# Nanobody designs against a Hyphomicrobiales flavin reductase family protein

Target, a flavin reductase family protein from Hyphomicrobiales: MTLAAQPALKSVASSDFKQAMRYLAGAVTIVTTGSGAERRGLTATAVCSLSADPPRVIACINRNGTTYEMISKSRKLGINILSAGHQSLAMRFAGMKDIGDVDRFDEGRWRTLTTGAPILDDALTAFDCTLNVAIDVGSHAIIVAEIVDIKNNSGGEPLLYMESAFKTIAPAEIRAAAAAMR

Starting nanobody, numbered sequentially along the chain: DVQLVESGGGLVQPGGSLRLSCAASGRTFSDHSMGWFRQAPGKEREFVVAITWDGNTNDAVSLEGRFTISRDNAKNTVYLQINSLRPEDTAVYYCASYPELDLWLSYDEPIKLYWGQGTLVTVSS

Predicted complex (target, then binder):
Amino acid sequence: MTLAAQPALKSVASSDFKQAMRYLAGAVTIVTTGSGAERRGLTATAVCSLSADPPRVIACINRNGTTYEMISKSRKLGINILSAGHQSLAMRFAGMKDIGDVDRFDEGRWRTLTTGAPILDDALTAFDCTLNVAIDVGSHAIIVAEIVDIKNNSGGEPLLYMESAFKTIAPAEIRAAAAAMR
Amino acid sequence: DVQLVESGGGLVQPGGSLRLSCAASGRTFSDHSMGWFRQAPGKEREFVVAITWDGNTNDAVSLEGRFTISRDNAKNTVYLQINSLRPEDTAVYYCASYPELDLWLSYDEPIKLYWGQGTLVTVSS
């Protein structure tokens, strides 16, 4: 007779996880790396602060893509915080464009700061970073990035993502005017 | 495979309105957004508006609310209402179906979009 083992707690189903994650509102970023023809980047919301001293942020990046490989190789990255006007660019770096000879970096104005990582010139803010450590955890890595330069472009609204849709923050007077026009 | 058929395009005067339809048939996905893109002559195809399977809308910020999407799940059809038409709205309008984006999972491979054949909207006096 085989005794049943006491089961460890089971994780939720992946589909239940994905449904729940739709409600975690996130600031939309583009994580960039590499140089010249080897530039890579992807749209992500899995970015958060780690510490101020030293100045560090975390990004969770899928290990099965070319952006992760280039972060590991070049040991530098840009974290570009998007404004509401960057919705098209966010969609491009999320894989929404046609395949072929189109370069993701053909849209947007890209420059460099200190590390040589691509920095979006008109991002709401952008962090130019060196890779401190990458911690491989299954399908993803936790990227600890140390900020060595910053480009700010104050005055814009952030681009947000929630419920599988891009969102913006509307000023209260615009919201009130829209409601009154109904 | 999903098949998308647009209809409702035509010639309209500036200030007019049109309603486009996109009927989906074949294999459909409950985790897809459906929406509209447009392509003016000589320009890249651009996003207009989309709606999730549960009715949440995703508007192109640059188009400032002149484009309204709705969904009739019983008919597997999405509609695009275009109001206050301007000459710059002249384009081929494409219906699309695509997986809802999981931006929290950060992956850089292309996603597969399913496209209709397009319907022409011409705005001229």
């Amino acid at each position: 007779m085989t005794l049943a083992a006491q089961p460890a707690l089971k994780s939720v189903a992946s589909s239940d996880f994905k449904q729940a994650m739709r409600y975690l509102a996130g600031a939309v970023t583009i994580v960039t790396t590499g140089s010249g023809a080897e530039r890579r980047g992807l749209t992500a919301t899995a970015v958060c602060s780690l510490s101020a001293d030293p100045p560090r942020v975390i990004a969770c990046i899928n290990r099965n893509g070319t952006t992760y490989e280039m972060i590991s190789k070049s040991r530098k990255l840009g974290i570009n915080i998007l404004s509401a006007g960057h919705q098209s660019l966010a969609m491009r770096f999320a894989g929404m464009k046609d395949i072929g000879d189109v370069d993701r970096f053909d849209e947007g104005r890209w420059r460099t700061l200190t590390t040589g990582a691509p920095i979006l010139d008109d991002a709401l803010t952008a962090f130019d970073c060196t890779l401190n450590v990458a911690i491989d955890v299954g399908s993803h890595a936790i990227i600890v990035a140390e900020i060595v330069d910053i480009k700010n472009n104050s005055g814009g609204e952030p681009l947000l993502y929630m419920e599988s849709a891009f969102k913006t923050i509307a000023p209260a007077e615009i919201r009130a005017a829209a409601a009154a026009m109904r | 495979d999903v098949q998308l058929v647009e209809s409702g395009g035509g010639l309209v005067q500036p200030g007019g309105s049109l309603r486009l339809s996109c009927a989906a048939s074949g294999r459909t996905f409950s985790d897809h957004s459906m929406g509209w893109f447009r392509q003016a002559p000589g320009k890249e195809r651009e996003f207009v508006v989309a709606i999730t399977w549960d009715g949440n809308t995703n508007d192109a910020v640059s188009l400032e609310g002149r484009f309204t999407i709705s969904r009739d799940n019983a008919k597997n059809t999405v509609y695009l209402q275009i109001n206050s038409l301007r000459p710059e709205d002249t384009a081929v309008y494409y219906c699309a179906s695509y997986p809802e984006l999981d931006l929290w999972l950060s992956y850089d491979e292309p996603i597969k979009l399913y496209w209709g054949q397009g319907t022409l909207v011409t705005v001229s006096s």

All structures and outcomes are computed predictions, and none has been tested experimentally.

## Serine in place of Trp104

Serine in place of Trp104 in the binder's CDR3 is predicted to be harmless. The tryptophan lies against target Lys18, Met21 and Arg22, whereas serine keeps only the backbone hydrogen bond to target Thr45. Binder Asp102 also loses its salt bridge to Lys18. The large ring appears dispensable, and the starting design remains the baseline.

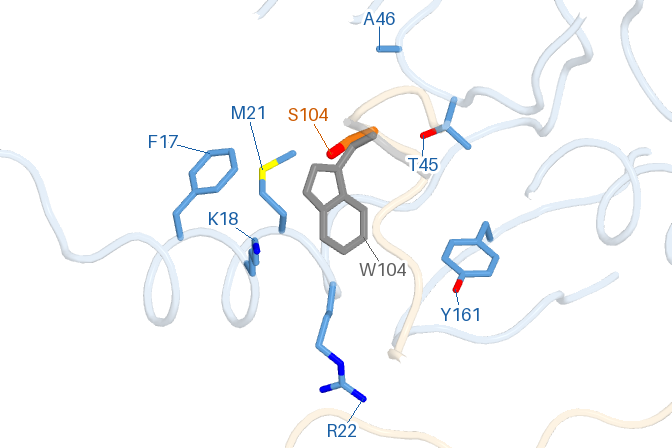
Serine in place of Trp104 near target Lys18, Met21, Arg22 and Thr45, with the old side chain gray, the new one orange and target residues blue. Dashes in these pictures mark polar contacts in a single prediction; only those that persist from model to model count as bonds in the text.

## Glycine in place of Leu101

With glycine in place of Leu101 in CDR3, the design is predicted to bind far worse. The backbone hydrogen bond to target Tyr161 survives, but the contact with target Met96 disappears, and binder Ser106 leaves target Ile61. Lost nonpolar contact and a more flexible loop are both plausible causes. Leucine stays.

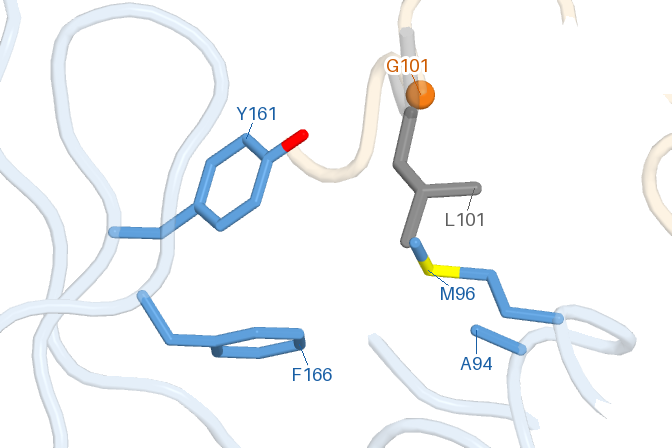
Glycine in place of Leu101, with target Met96 and Tyr161.

## Threonine in place of Leu101, serine in place of Tyr107, phenylalanine in place of Leu113

Together, these CDR3 mutations leave the ranking about the same. Thr101 retains the contacts with target Met96 and Tyr161, Ser107 still meets target Asn62, and Phe113 reaches target Asp98 as well as Met96. Elsewhere, binder Leu103 gains target Val28, while binder Tyr98 loses Met96 and the salt bridge to target Lys18 breaks. Opposing effects may cancel, and none of the mutations is retained.

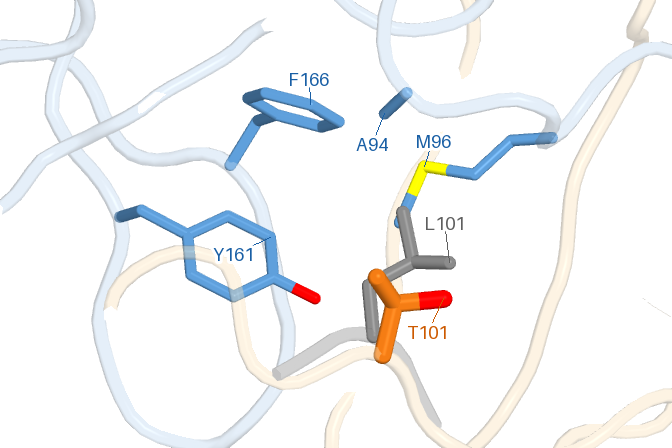
Threonine in place of Leu101, with target Ala94, Met96 and Tyr161.

## Asparagine in place of Ser106

Asparagine in place of Ser106 in CDR3 makes little difference to predicted binding. Serine touches target Ile61 and hydrogen bonds to the backbones of Cys60 and Asn62. Asparagine preserves these interactions, lies against target Ala44, Ala46 and Cys60, and adds bonds to the Thr45 and Ala46 backbones. The cost of stripping water from the amide may offset the new bonds. The baseline stands.

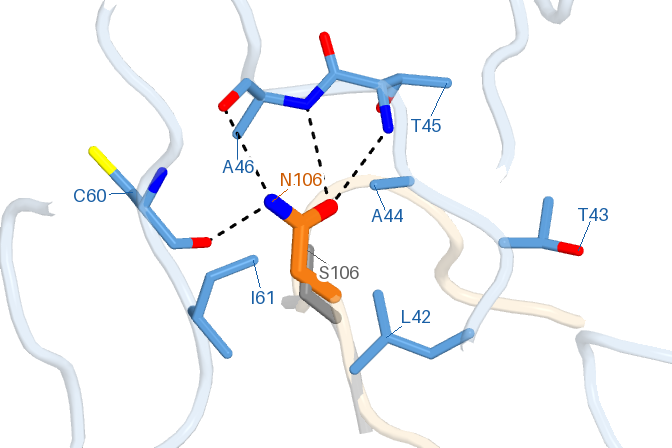
Asparagine in place of Ser106, among target Ala44, Thr45, Ala46, Cys60 and Ile61.

## Histidine in place of Asp102, proline in place of Leu103, phenylalanine in place of Leu105

This combination in CDR3 is a poorer predicted binder and is dropped. His102 touches target Lys18 without a salt bridge, and Phe105 loses the backbone bond to target His140 and finds no stable partner. Leu103 nestles among target Thr43, Thr45, Tyr161 and Phe166, but proline only grazes Thr45 and Tyr161. Proline also lacks an amide hydrogen, and the backbone bond to Thr45 is gone. That makes it a reasonable suspect, although its effect is not isolated.

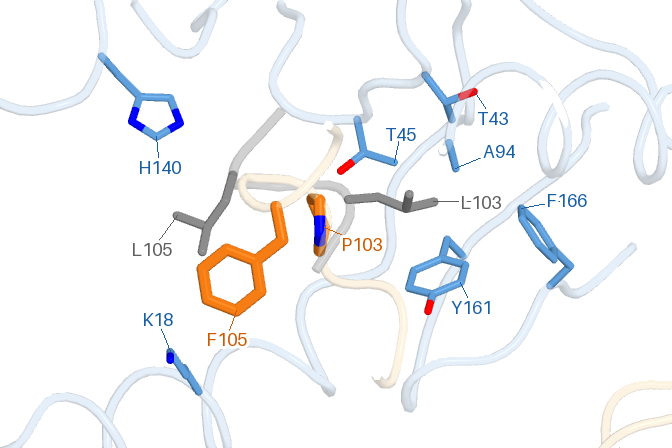
Proline in place of Leu103 and phenylalanine in place of Leu105, with target Thr43, Thr45, His140, Tyr161 and Phe166.

## Asparagine in place of Asp102

The design with asparagine in place of Asp102 ranks level with the baseline and does not replace it. Removing the charge reduces the salt bridge with target Lys18 to a marginal contact. This ion pair evidently contributes little, so its loss alone is unlikely to explain the preceding result.

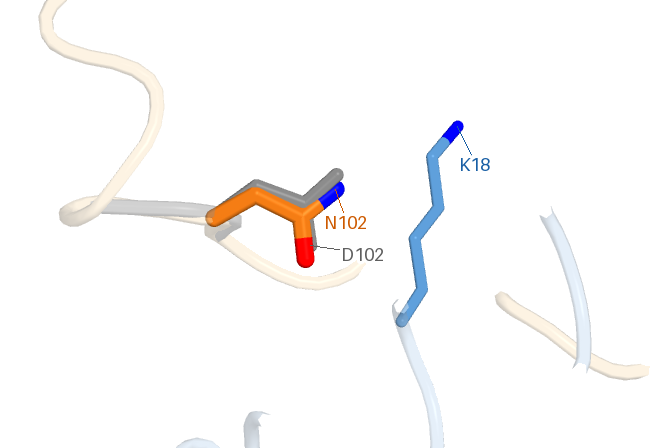
Asparagine in place of Asp102, beside target Lys18.

## Serine in place of Tyr107

On its own, serine in place of Tyr107 is predicted to bind better, and this design becomes the baseline. Tyrosine rests against target Asn62, while serine only brushes Asn62 and Leu42. Binder Leu103 again gains target Val28. A smaller residue may let the loop settle more closely, though the contacts do not establish this. The earlier combination containing Ser107 showed no gain, suggesting that its other mutations offset the benefit.

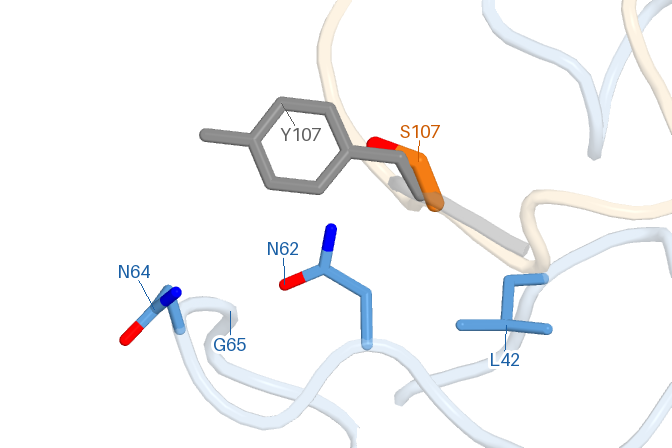
Serine in place of Tyr107, near target Leu42 and Asn62.

## Glycine in place of Ser106

Glycine in place of Ser106 is neutral in the prediction and is not kept. It gives up the interactions with target Cys60 and Ile61 but holds the backbone bond to Asn62. In the binder's framework, Phe37 gains target Met91 and Ile99, and Glu44 gains target Val102, while several contacts elsewhere lapse. The serine hydroxyl appears unnecessary.

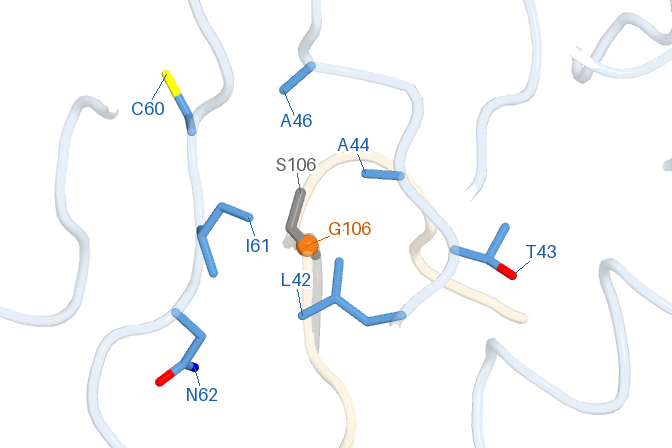
Glycine in place of Ser106, with target Cys60, Ile61 and Asn62.

## Tryptophan in place of Tyr98

Tryptophan in place of Tyr98 in CDR3 ranks higher and is carried forward. Tyrosine contacts target Met96, whereas the broader indole spans both Met91 and Met96, whose flexible, sulfur-containing side chains suit aromatic rings.

Binder Phe37 and Glu44 gain the same contacts as in the preceding design, where they brought no net improvement, so the wider methionine coverage is the likelier cause. The gain comes despite losing binder Glu44's salt bridge to target Arg92, binder Asn58's bond to the target Phe166 backbone and binder Leu103's backbone bond to target Thr45.

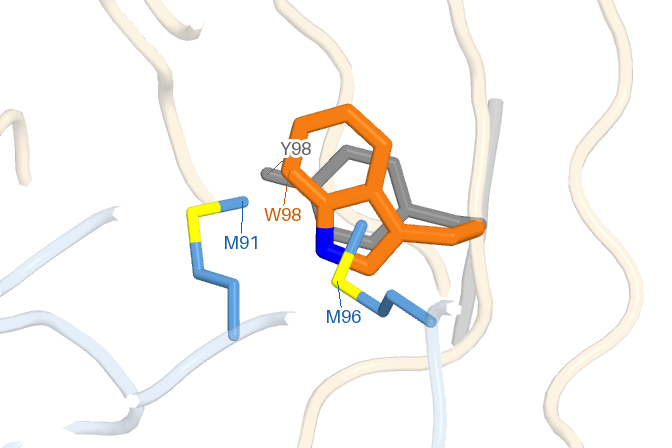
Tryptophan in place of Tyr98, with target Met91 and Met96.

## Serine in place of Asn58, phenylalanine in place of Trp104, alanine in place of Ser106

With these mutations, the nanobody is more likely to bind, by the model, and all three enter the baseline. In CDR2, Ser58 exchanges asparagine's hydrogen bond to target Gln87 for one to the Phe166 backbone. Phe104 covers target Phe17, Lys18 and Met21, as tryptophan does in the preceding baseline. Ala106 gives up the bond to target Cys60 and sets its methyl group against Ala44 and Ile61.

Binder Asp102 regains its salt bridge to target Lys18, and Leu103 its backbone bond to target Thr45. The smaller side chains may seat the loops better, but no single mutation can be credited.

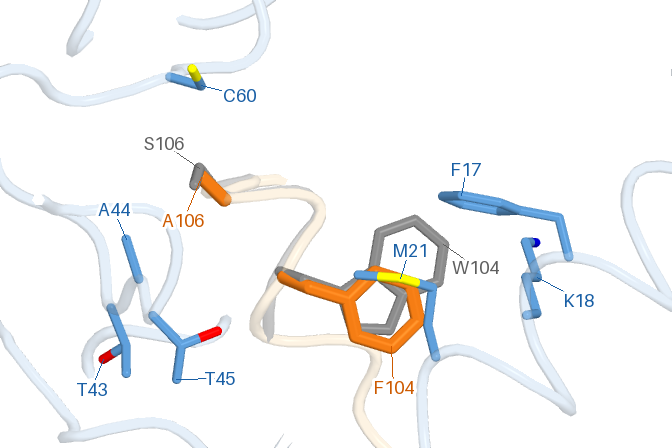
Alanine in place of Ser106 and phenylalanine in place of Trp104, with target Phe17, Lys18, Met21 and Ala44.

## Leucine in place of Glu100, threonine in place of Leu101, glutamate in place of Asp102

These adjacent CDR3 mutations are predicted to be very harmful and are discarded. Leu100 still touches target Ser164, but cannot reproduce glutamate's hydrogen bond to it or the salt bridge to target Arg22. Thr101 keeps its contacts with target Met96 and Tyr161, and Glu102 scarcely reaches target Lys18. Binder Ser58 also loses its bond to target Phe166. Because Thr101 and loss of the Lys18 salt bridge were tolerated earlier, the removal of Glu100 is the leading suspect, though an unproven one.

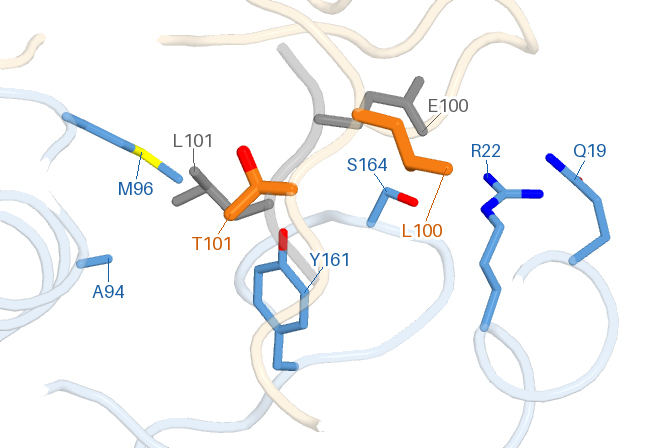
Threonine in place of Leu101 and leucine in place of Glu100, with target Arg22, Met96, Tyr161 and Ser164.

## Leucine in place of Ser58, isoleucine in place of Leu101, isoleucine in place of Pro110

The design carrying these mutations ranks far lower, and the baseline is unchanged. Leu58 touches target Phe166 but has no hydroxyl to bond to its backbone. Ile101 preserves leucine's contacts, and Ile110 in CDR3 meets target Lys97, whereas proline only skims Gly95. Binder Asp59, Asp102 and Ala106 lose interactions with target Gln87, Lys18 and Ala44, respectively. Branching near the backbone at position 101, or the loss of proline's rigidity, could shift the loop, but the causes cannot be separated.

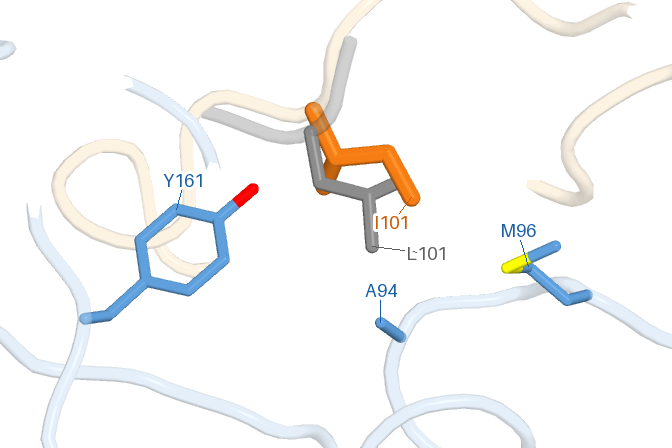
Isoleucine in place of Leu101, with target Ala94, Met96 and Tyr161.

## Methionine in place of Phe104

Predicted binding is essentially unchanged with methionine in place of Phe104. Methionine loses target Phe17 but keeps Lys18, Met21 and the backbone bond to Thr45. As with serine here, an aromatic ring seems optional. Phenylalanine remains in the baseline.

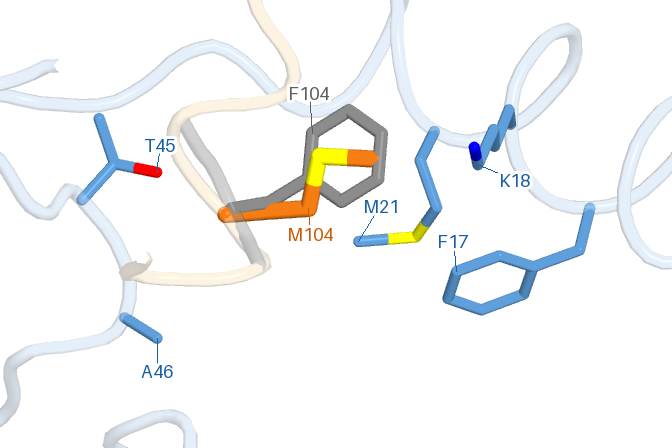
Methionine in place of Phe104, with target Phe17, Lys18, Met21 and Thr45.

## Valine in place of Asp59

Valine in place of Asp59 in CDR2 gives an equally good predicted binder and is not adopted. The salt bridge to target Arg175 disappears, while the backbone bond to target Gln87 persists. This ion pair also appears to add little, perhaps because water competes for the charges.

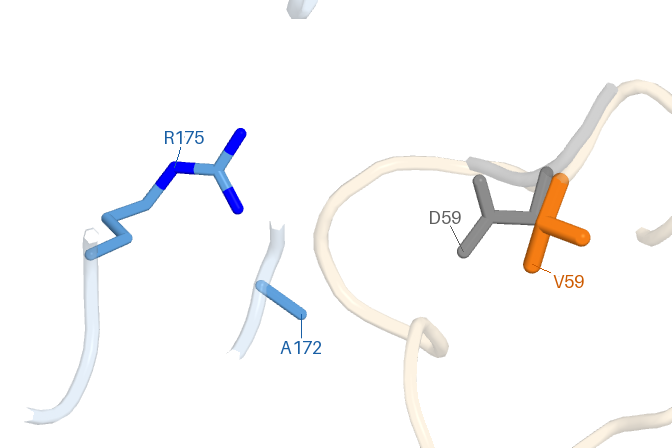
Valine in place of Asp59, near target Ala172 and Arg175.

## Valine in place of Ile111

With valine in place of Ile111 in CDR3, the ranking holds steady and the baseline stays. Both residues lie against target Gly95 and bond to it backbone to backbone, and valine also touches Met96. Either branched nonpolar side chain seems adequate.

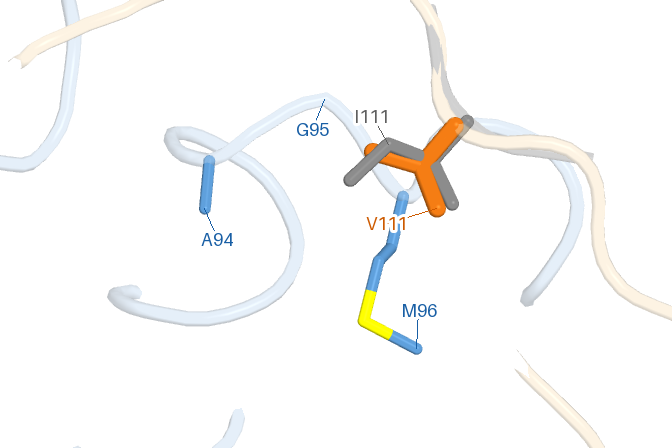
Valine in place of Ile111, with target Gly95 and Met96.

## What the predictions favor

The best design carries Ser58, Trp98, Phe104, Ala106 and Ser107. It is predicted to bind far better than the starting nanobody, with a confidently modelled interface.

Final sequence: DVQLVESGGGLVQPGGSLRLSCAASGRTFSDHSMGWFRQAPGKEREFVVAITWDGNTSDAVSLEGRFTISRDNAKNTVYLQINSLRPEDTAVYYCASWPELDLFLASDEPIKLYWGQGTLVTVSS

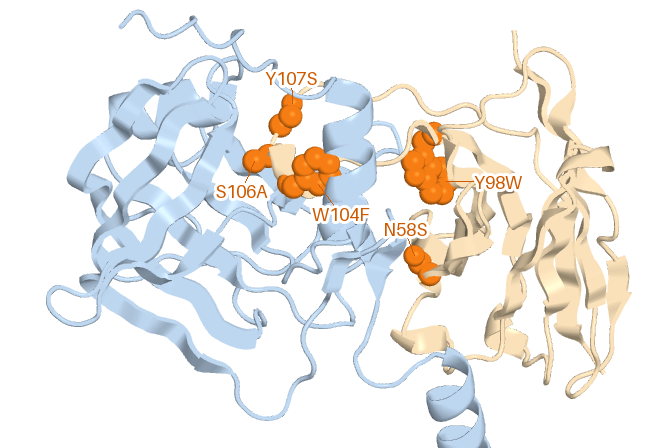
The final complex, with the target pale blue, the binder pale orange and the side chains that differ from the start as orange spheres.

The predictions favor nonpolar coverage of target Met91 and Met96, with tryptophan at binder position 98 and leucine at 101, supported by framework Phe37 and Phe47. They also favor retaining binder Leu103 among target Val28, Thr43, Thr45, Tyr161 and Phe166. Backbone hydrogen bonds tie CDR3 to target Thr45, Asn62, Gly95, His140 and Tyr161. Binder Asp108 bonds to target Thr66 and Thr67, but its importance is untested.

On the binder, a small residue is preferred at 107. On evidence from combined mutations only, the predictions also favor glutamate at 100, facing target Arg22 and Ser164, and a small hydrogen-bonding residue at 58, facing target Phe166. Binder positions 104 and 106 accept varied side chains, and the salt bridges from binder Asp59 and Asp102 are individually dispensable. The clearest mutation to avoid is glycine at 101, while proline at 103, leucine at 58 or 100, and isoleucine at 101 or 110 are suspect because they appear only in combinations that rank lower.